# A nanobody against stage V sporulation protein S

An arginine stands in a loop of the target, bacterial stage V sporulation protein S, just ahead of a helix rich in alanine and glycine. Its long, charged side chain offers a binder both an ionic partner and a surface to lie against. The structures and binding effects described here all come from a prediction model, so they are presumably reasonable estimates and not measurements.

Target sequence: METLRVSGKSRPNAVAGAIAALLRTQGEVEVQAIGPAAVNQAVKAIAIARGYIVPDQLDLQTQPAFVKLDLEEEERTAVRFTIASYKTQ

Starting nanobody: QVQLQESGGGLVQPGGSLRLSCAASGFTFSKYFLYWVRQAPEKGLEWVSTIDESGDFAYYKDSVKGRFTVSRDNAKNTLYLQMNSLKPEDAAQYYCATAGDSGRGGFGYRGQGTQVTVSS

Here is the predicted structure of the unmutated complex.
């Protein structure tokens, strides 16, 4: 499963494009965000990606969870969004 | 009318470089985000990279980050993938794609692809 790390400076449309591409090609993707600004951009991107995959007769579901990331000299808590597509018929 | 044509593939040794191109026509290129995907014989279609409409933001599969660079020239309606430090696992048919249809997201056109072969 591919992992996209999102920052507060990420553009939601660009992240959404990557999410949609991964859902179309691999059916799943993980998004990680550290801090409230990054979480905001991640949630916006997921919402936009839903629109991108409607013409493919797909929607998505996601499960947010806390995860600890080991960033060299410190451990950081992030929100992980596990995302999977499903056929809407 | 809509056409995507990939080129620039070939045979290289491990550690070599290639630059792929995707020439687009029949749609307003600058309004669409674009992506590269690849397919090896025993694997499904695999996402490689995505670039936004302006070319300012790009995302990469982890295994290619730092080695591959996606870019676009909206004046020439062309998408590029610069591939450096190529590994045997990068060998695949590479395709460019758009996720939009008729002004909406989710529709993808895909060309015939270009073959990248990495052999020692």

Residues are numbered sequentially along each chain, not by an antibody scheme. Each variant is compared with its parent, the best design up to that point.

## The arginine loop and the adjoining helix

The variant with D to Y at position 52 and F to M at position 57 is predicted to bind less tightly than the parent. Both CDR2 residues originally meet target R11: binder D52 forms a salt bridge with it and touches target A14, while binder F57 lies against the arginine. The variant cannot be placed reliably, but removing both the charge and the ring plausibly loosens this grip.

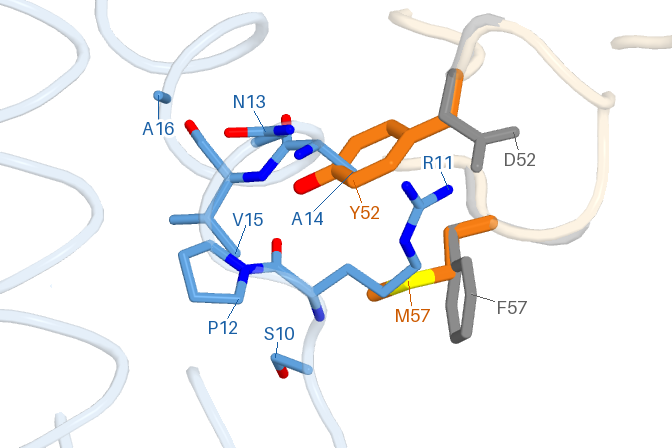
D to Y at position 52 and F to M at position 57, laid onto the parent's pose near target R11 and A14, with old side chains gray, new ones orange and target residues blue. Here and below, any dashes link polar atoms that lie close in one sampled model; a bond that most other predictions lack is treated as absent in the text.

For Y to R at position 35 with Y to V at position 59, we would expect weaker binding than the parent's. Binder Y35 in CDR1 rests on target A21, and binder Y59 in CDR2 covers target A14, V15 and A18. The new contacts are uncertain, although a charged arginine and a short valine seem poor covers for this nonpolar patch.

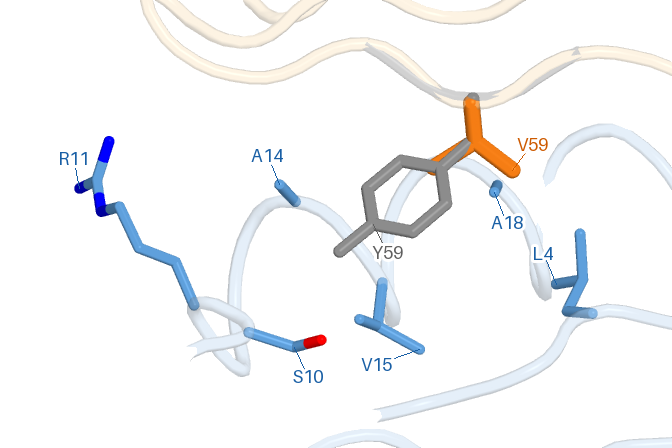
Y to V at position 59, laid onto the parent's pose beside target A14, V15 and A18.

A binder carrying Y to K at position 35 and G to L at position 108 is predicted to underperform the parent. Lysine replaces the ring over target A21, while leucine adds bulk at a CDR3 position that had no steady target contact. No dependable arrangement emerges, and either mutation could be responsible.

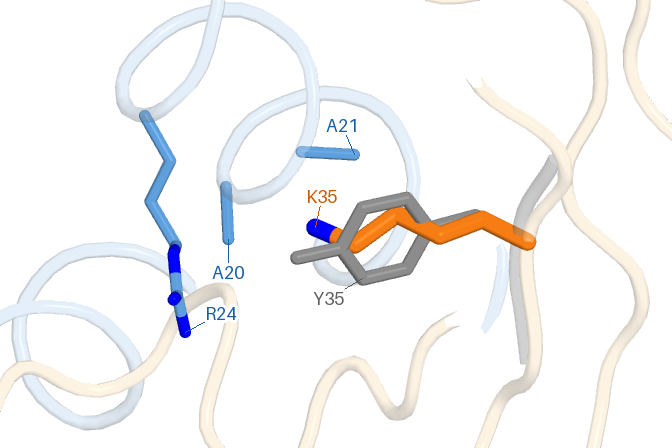
Y to K at position 35, laid onto the parent's pose near target A20, A21 and R24.

## CDR3 and the surroundings of target Y52

The mutation R to E at position 104 probably makes a worse binder, according to the model. This CDR3 arginine has no consistent partner on the target, and the variant's placement is unsettled. The contacts do not explain the cost of reversing its charge.

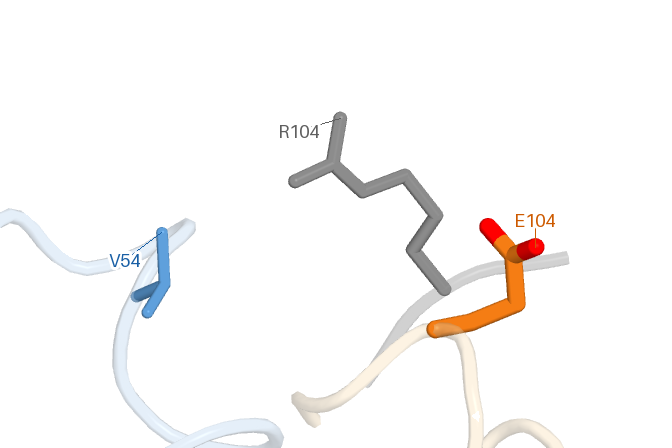
R to E at position 104, with target V54.

With F to Y at position 33 and D to P at position 52, the nanobody is predicted to bind less tightly than the parent. Binder F33 in CDR1 sits against target G17 and Y52, where tyrosine would need room for a hydroxyl. Proline removes the charge that pairs with target R11 and constrains the CDR2 backbone. Either could matter, but the new geometry is unresolved.

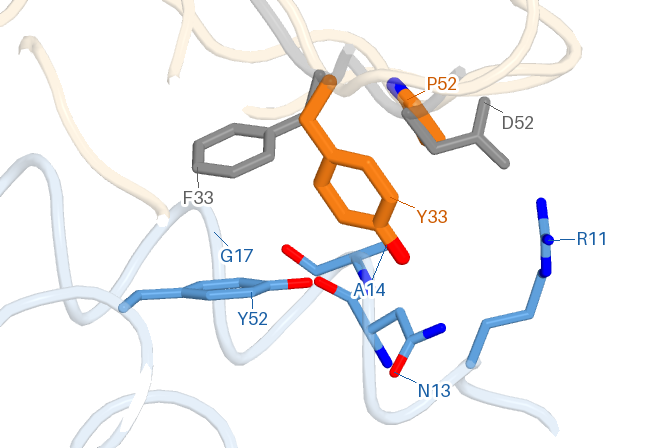
F to Y at position 33 and D to P at position 52, near target R11, G17 and Y52.

For G to S at position 105 with G to A at position 106, expected binding is weaker than the parent's. Binder G105 only grazes target Y52 and P55, and binder G106 grazes target R24, P55 and D56. The variant has no trustworthy pose; perhaps CDR3 relies on backbone shapes that glycine adopts most easily.

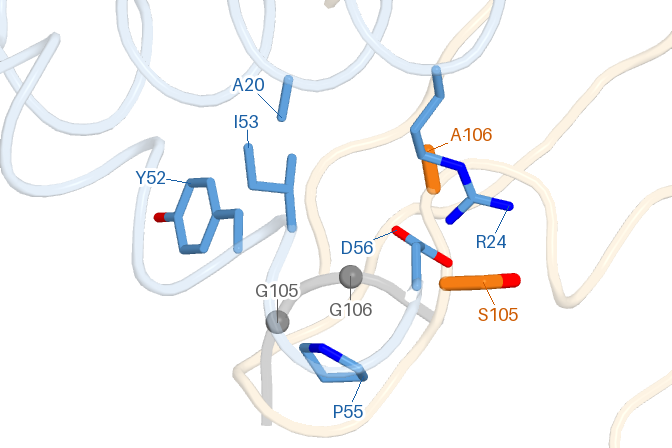
G to S at position 105 and G to A at position 106, laid onto the parent's pose near target R24, Y52, P55 and D56.

## CDR1 and CDR2 along the helix

Carrying Y to M at position 35 and F to D at position 57, the binder falls short of the parent in predicted binding. It gives up the rings that lie on target A21 and R11. Aspartate could in principle pair with that arginine, but the modelled complex is too uncertain to support such a contact.

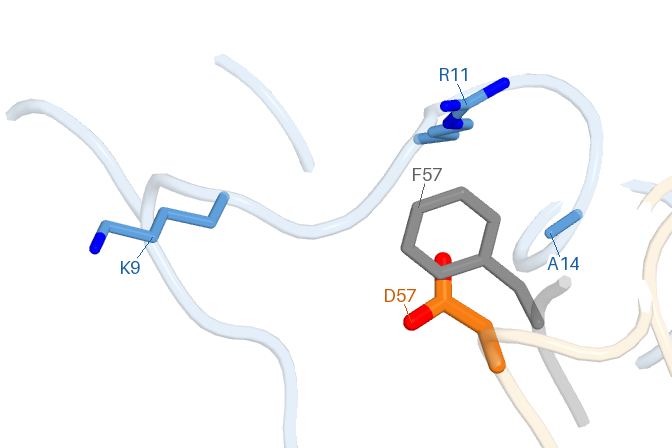
F to D at position 57, near target K9, R11 and A14.

The pairing of T to I at position 50 and E to W at position 53 is computed to be a probable loss. In CDR2, T50 fits against target G17 and A18, while E53 just brushes target R11. Larger side chains may crowd this close approach, though no reliable pose shows it.

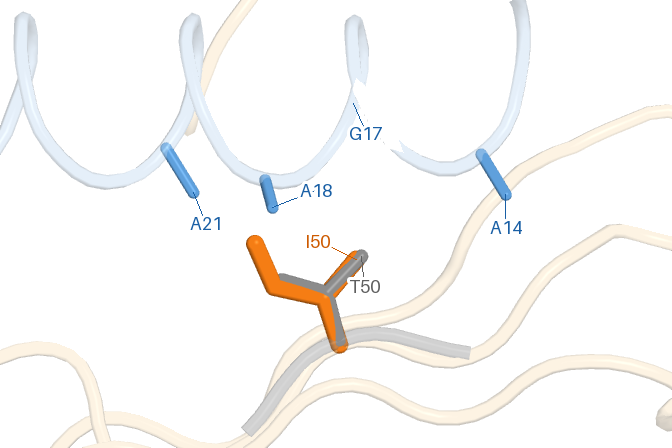
T to I at position 50, laid onto the parent's pose over target G17 and A18.

The variant with F to L at position 33 and D to S at position 52 is predicted to bind more tightly, and it replaces the starting design as parent. Binder L33 keeps the contact with target Y52 and meets target A14 in place of G17. Serine loses the salt bridge to target R11 and scarcely reaches A14. However, binder D56 now pairs with R11, and binder E53 hydrogen-bonds to target N13. The smaller side chains may let CDR2 settle differently, but neither can be credited alone.

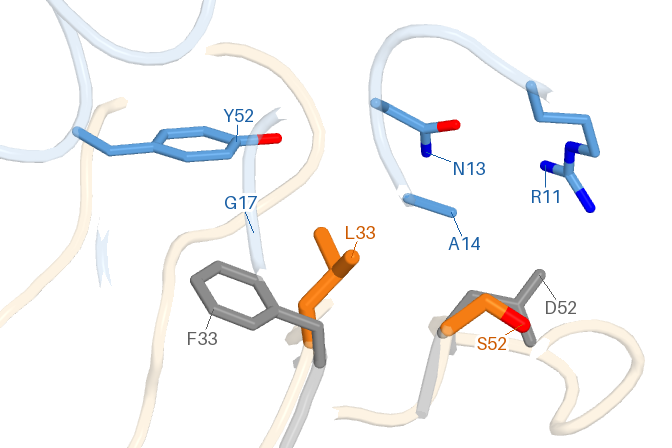
F to L at position 33 and D to S at position 52, near target R11, N13, A14 and Y52.

For T to V at position 50 with G to F at position 106, we would expect far weaker binding than the new parent's. Valine is about the size of threonine but brings no hydroxyl to the contact with target G17 and A18. Phenylalanine puts a large ring where glycine skimmed target R24, Y52 and P55. Lost polarity and a disturbed CDR3 are both possible causes, since the variant cannot be positioned with confidence.

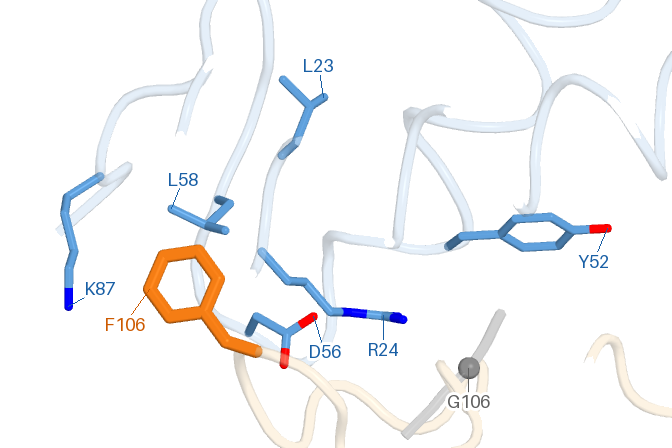
G to F at position 106, laid onto the parent's pose near target R24, Y52 and D56.

## The surface around target A21, R24 and Y52

Taken alone, Y to F at position 35 is predicted to weaken binding. The ring still rests on target A21 and now also on G17, while binder F107 gains contact with target R24. These added contacts do not explain the decline. Because only the hydroxyl is removed, it appears to be useful, although no hydrogen-bond partner on the target is evident.

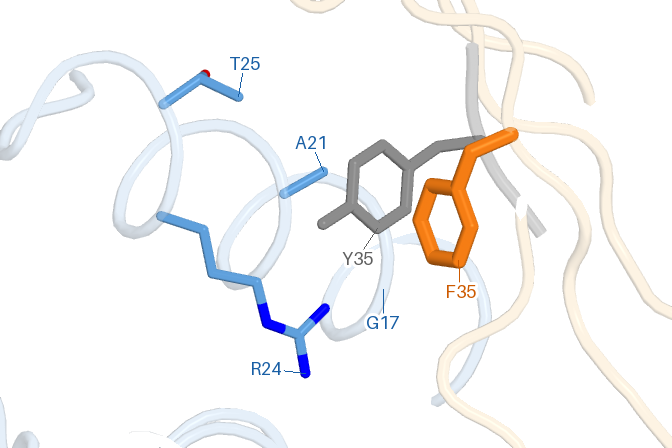
Y to F at position 35, near target G17, A21, R24 and T25.

A binder with F to Y at position 57 and G to F at position 106 is predicted to underperform the parent. Binder Y57 stays against target R11 and adds a hydrogen bond to the backbone of target K9. Binder F106 covers target A20, A21, R24 and Y52 and makes a backbone hydrogen bond with target D56. Binder W47 and F107 also gain packing, but the salt bridge from binder D56 to target R11 disappears. That loss, or strain in CDR3, may outweigh the gains.

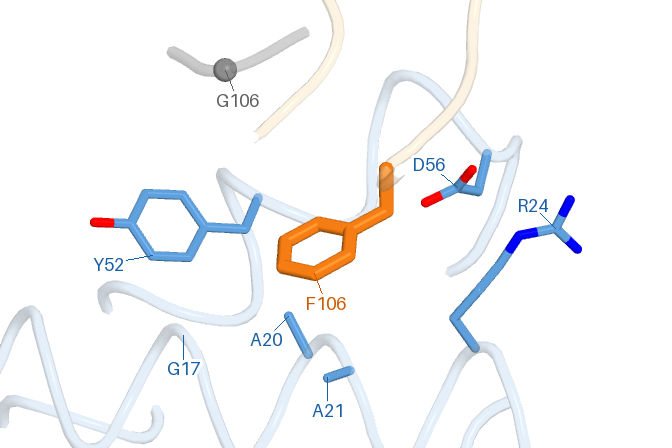
G to F at position 106, with the parent laid onto the new pose, near target A20, A21, R24 and Y52.

Combining Y to E at position 35 with D to I at position 101 probably gives a worse binder, by prediction. Glutamate trades packing on target A21 for a salt bridge with target R24. In CDR3, isoleucine loses the backbone hydrogen bond that D101 made with target Y52, while elsewhere binder L33 gains contact with target N13. An ion pair may be poor compensation for the ring, though the mutations are not separated here.

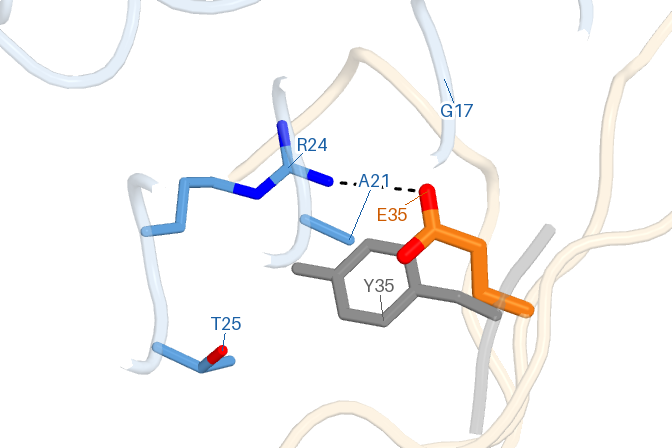
Y to E at position 35, near target A21 and R24.

On its own, D to K at position 101 is predicted to tighten binding, and this variant becomes the parent. Lysine also gives up the backbone hydrogen bond and only brushes target Y52, while binder L33 gains contact with target G17. Lysine's own contacts do not explain the gain, which might reflect altered charge or a shift in seating. The hydrogen bond looks dispensable, which casts suspicion on binder E35 in the preceding variant.

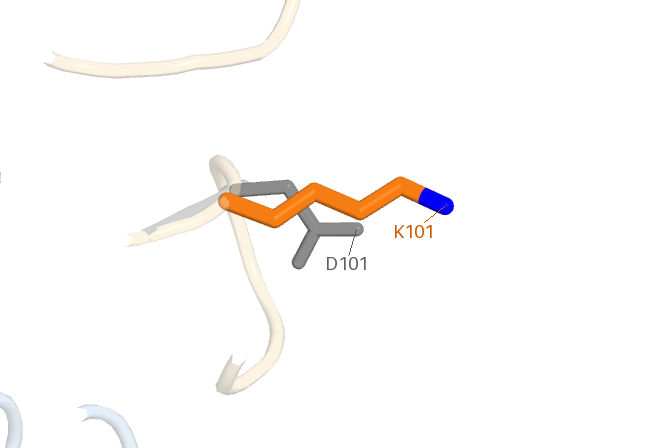
D to K at position 101, with no target residue close enough to be drawn.

For G to D at position 100 with F to M at position 107, both in CDR3, we would expect far weaker binding than the parent's. Binder G100 lightly touches target R24 and Y52, whereas aspartate finds no steady partner. Binder F107 rests on target P55, whereas methionine lies against target R24 and T25. Distant contacts change too: binder L45 replaces V37 on target T25, binder W47 exchanges target E2 for L4, binder L33 leaves target G17, and binder Y59 hydrogen-bonds to target S10. This suggests a less favorable seating of the whole nanobody.

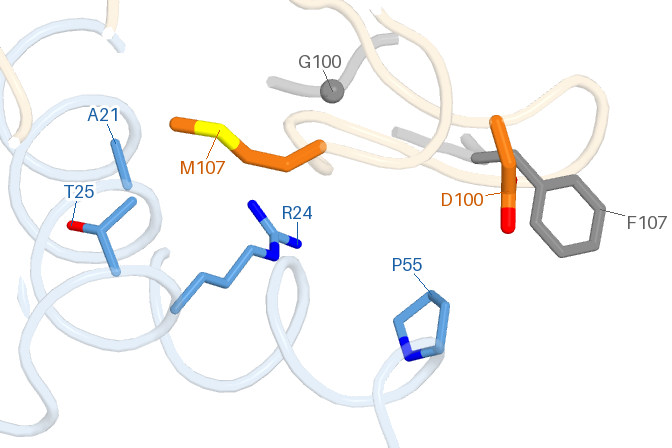
G to D at position 100 and F to M at position 107, with the parent laid onto the new pose, near target R24, T25 and P55.

## The two ends of the helix

Carrying S to D at position 52 and E to Q at position 53, the binder outperforms the parent in predicted binding, and both mutations are kept. Binder D52 regains its packing on target A14 and takes over the salt bridge to target R11 from binder D56. Binder Q53 hydrogen-bonds to target N13, which E53 only grazes in this parent, and binder L33 also reaches N13. Moving the negative charge by one position may suit both polar target residues, although the individual contributions are unknown.

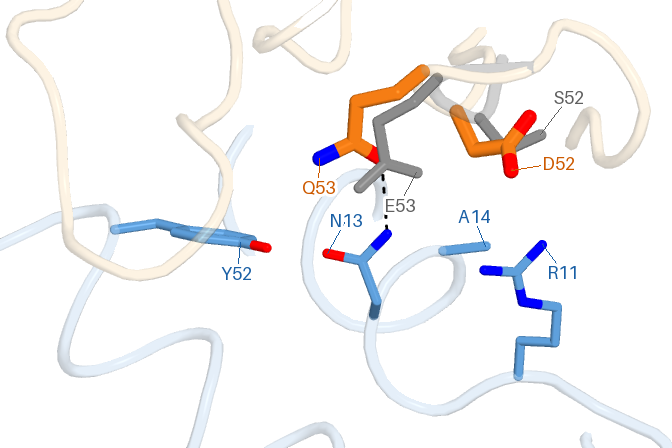
S to D at position 52 and E to Q at position 53, near target R11, N13 and A14.

The combination of Y to F at position 35 and G to E at position 105 is computed to make a far worse binder. In the parent, Y35 lies on target A21 and T25, and G105 skims target G51, Y52 and P55. The variant's contacts cannot be assigned reliably. Removing the hydroxyl is unfavorable in an earlier parent, and a charged side chain replacing the CDR3 glycine may add to that cost.

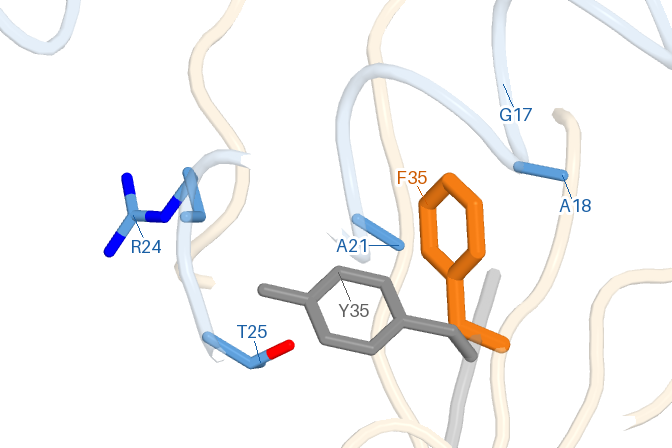
Y to F at position 35, near target G17, A21 and T25.

## The interface as a whole

The best design carries F to L at position 33, E to Q at position 53 and D to K at position 101, with its original aspartate back at position 52. It is predicted to bind far better than the start, and its modelled interface is moderately confident.

Final nanobody: QVQLQESGGGLVQPGGSLRLSCAASGFTFSKYLLYWVRQAPEKGLEWVSTIDQSGDFAYYKDSVKGRFTVSRDNAKNTLYLQMNSLKPEDAAQYYCATAGKSGRGGFGYRGQGTQVTVSS

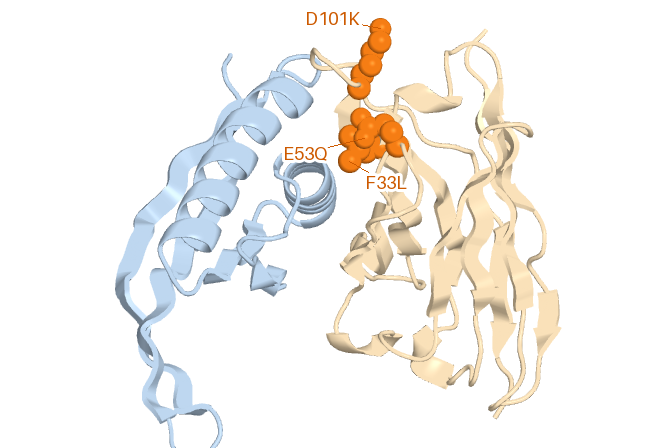
The final complex, with the target pale blue, the binder pale orange and side chains that differ from the start as orange spheres.

Around target R11, the predictions favor an acidic partner and an aromatic neighbor, supplied by binder D52 and F57, with the amide of Q53 hydrogen-bonding to target N13. Over the small side chains of the target helix, they favor a close cover of leucine at binder position 33, threonine at 50 and tyrosines at 35 and 59. The framework adds nonpolar packing through V37 and W47 and a salt bridge from K61 to target E2, though no variant tests these. In CDR3, T98 and A99 make backbone hydrogen bonds with target R24, and lysine is preferred to aspartate at 101.

The predictions disfavor replacing binder Y35, even with phenylalanine, and reversing the charge of binder R104. Every variant that replaces a CDR3 glycine or binder T50 also fares worse, although each carries a second mutation. Extra contacts alone do not ensure better predicted binding: this target appears to favor a snug cover for its helix, a charged partner for R11 and a CDR3 that keeps its glycines.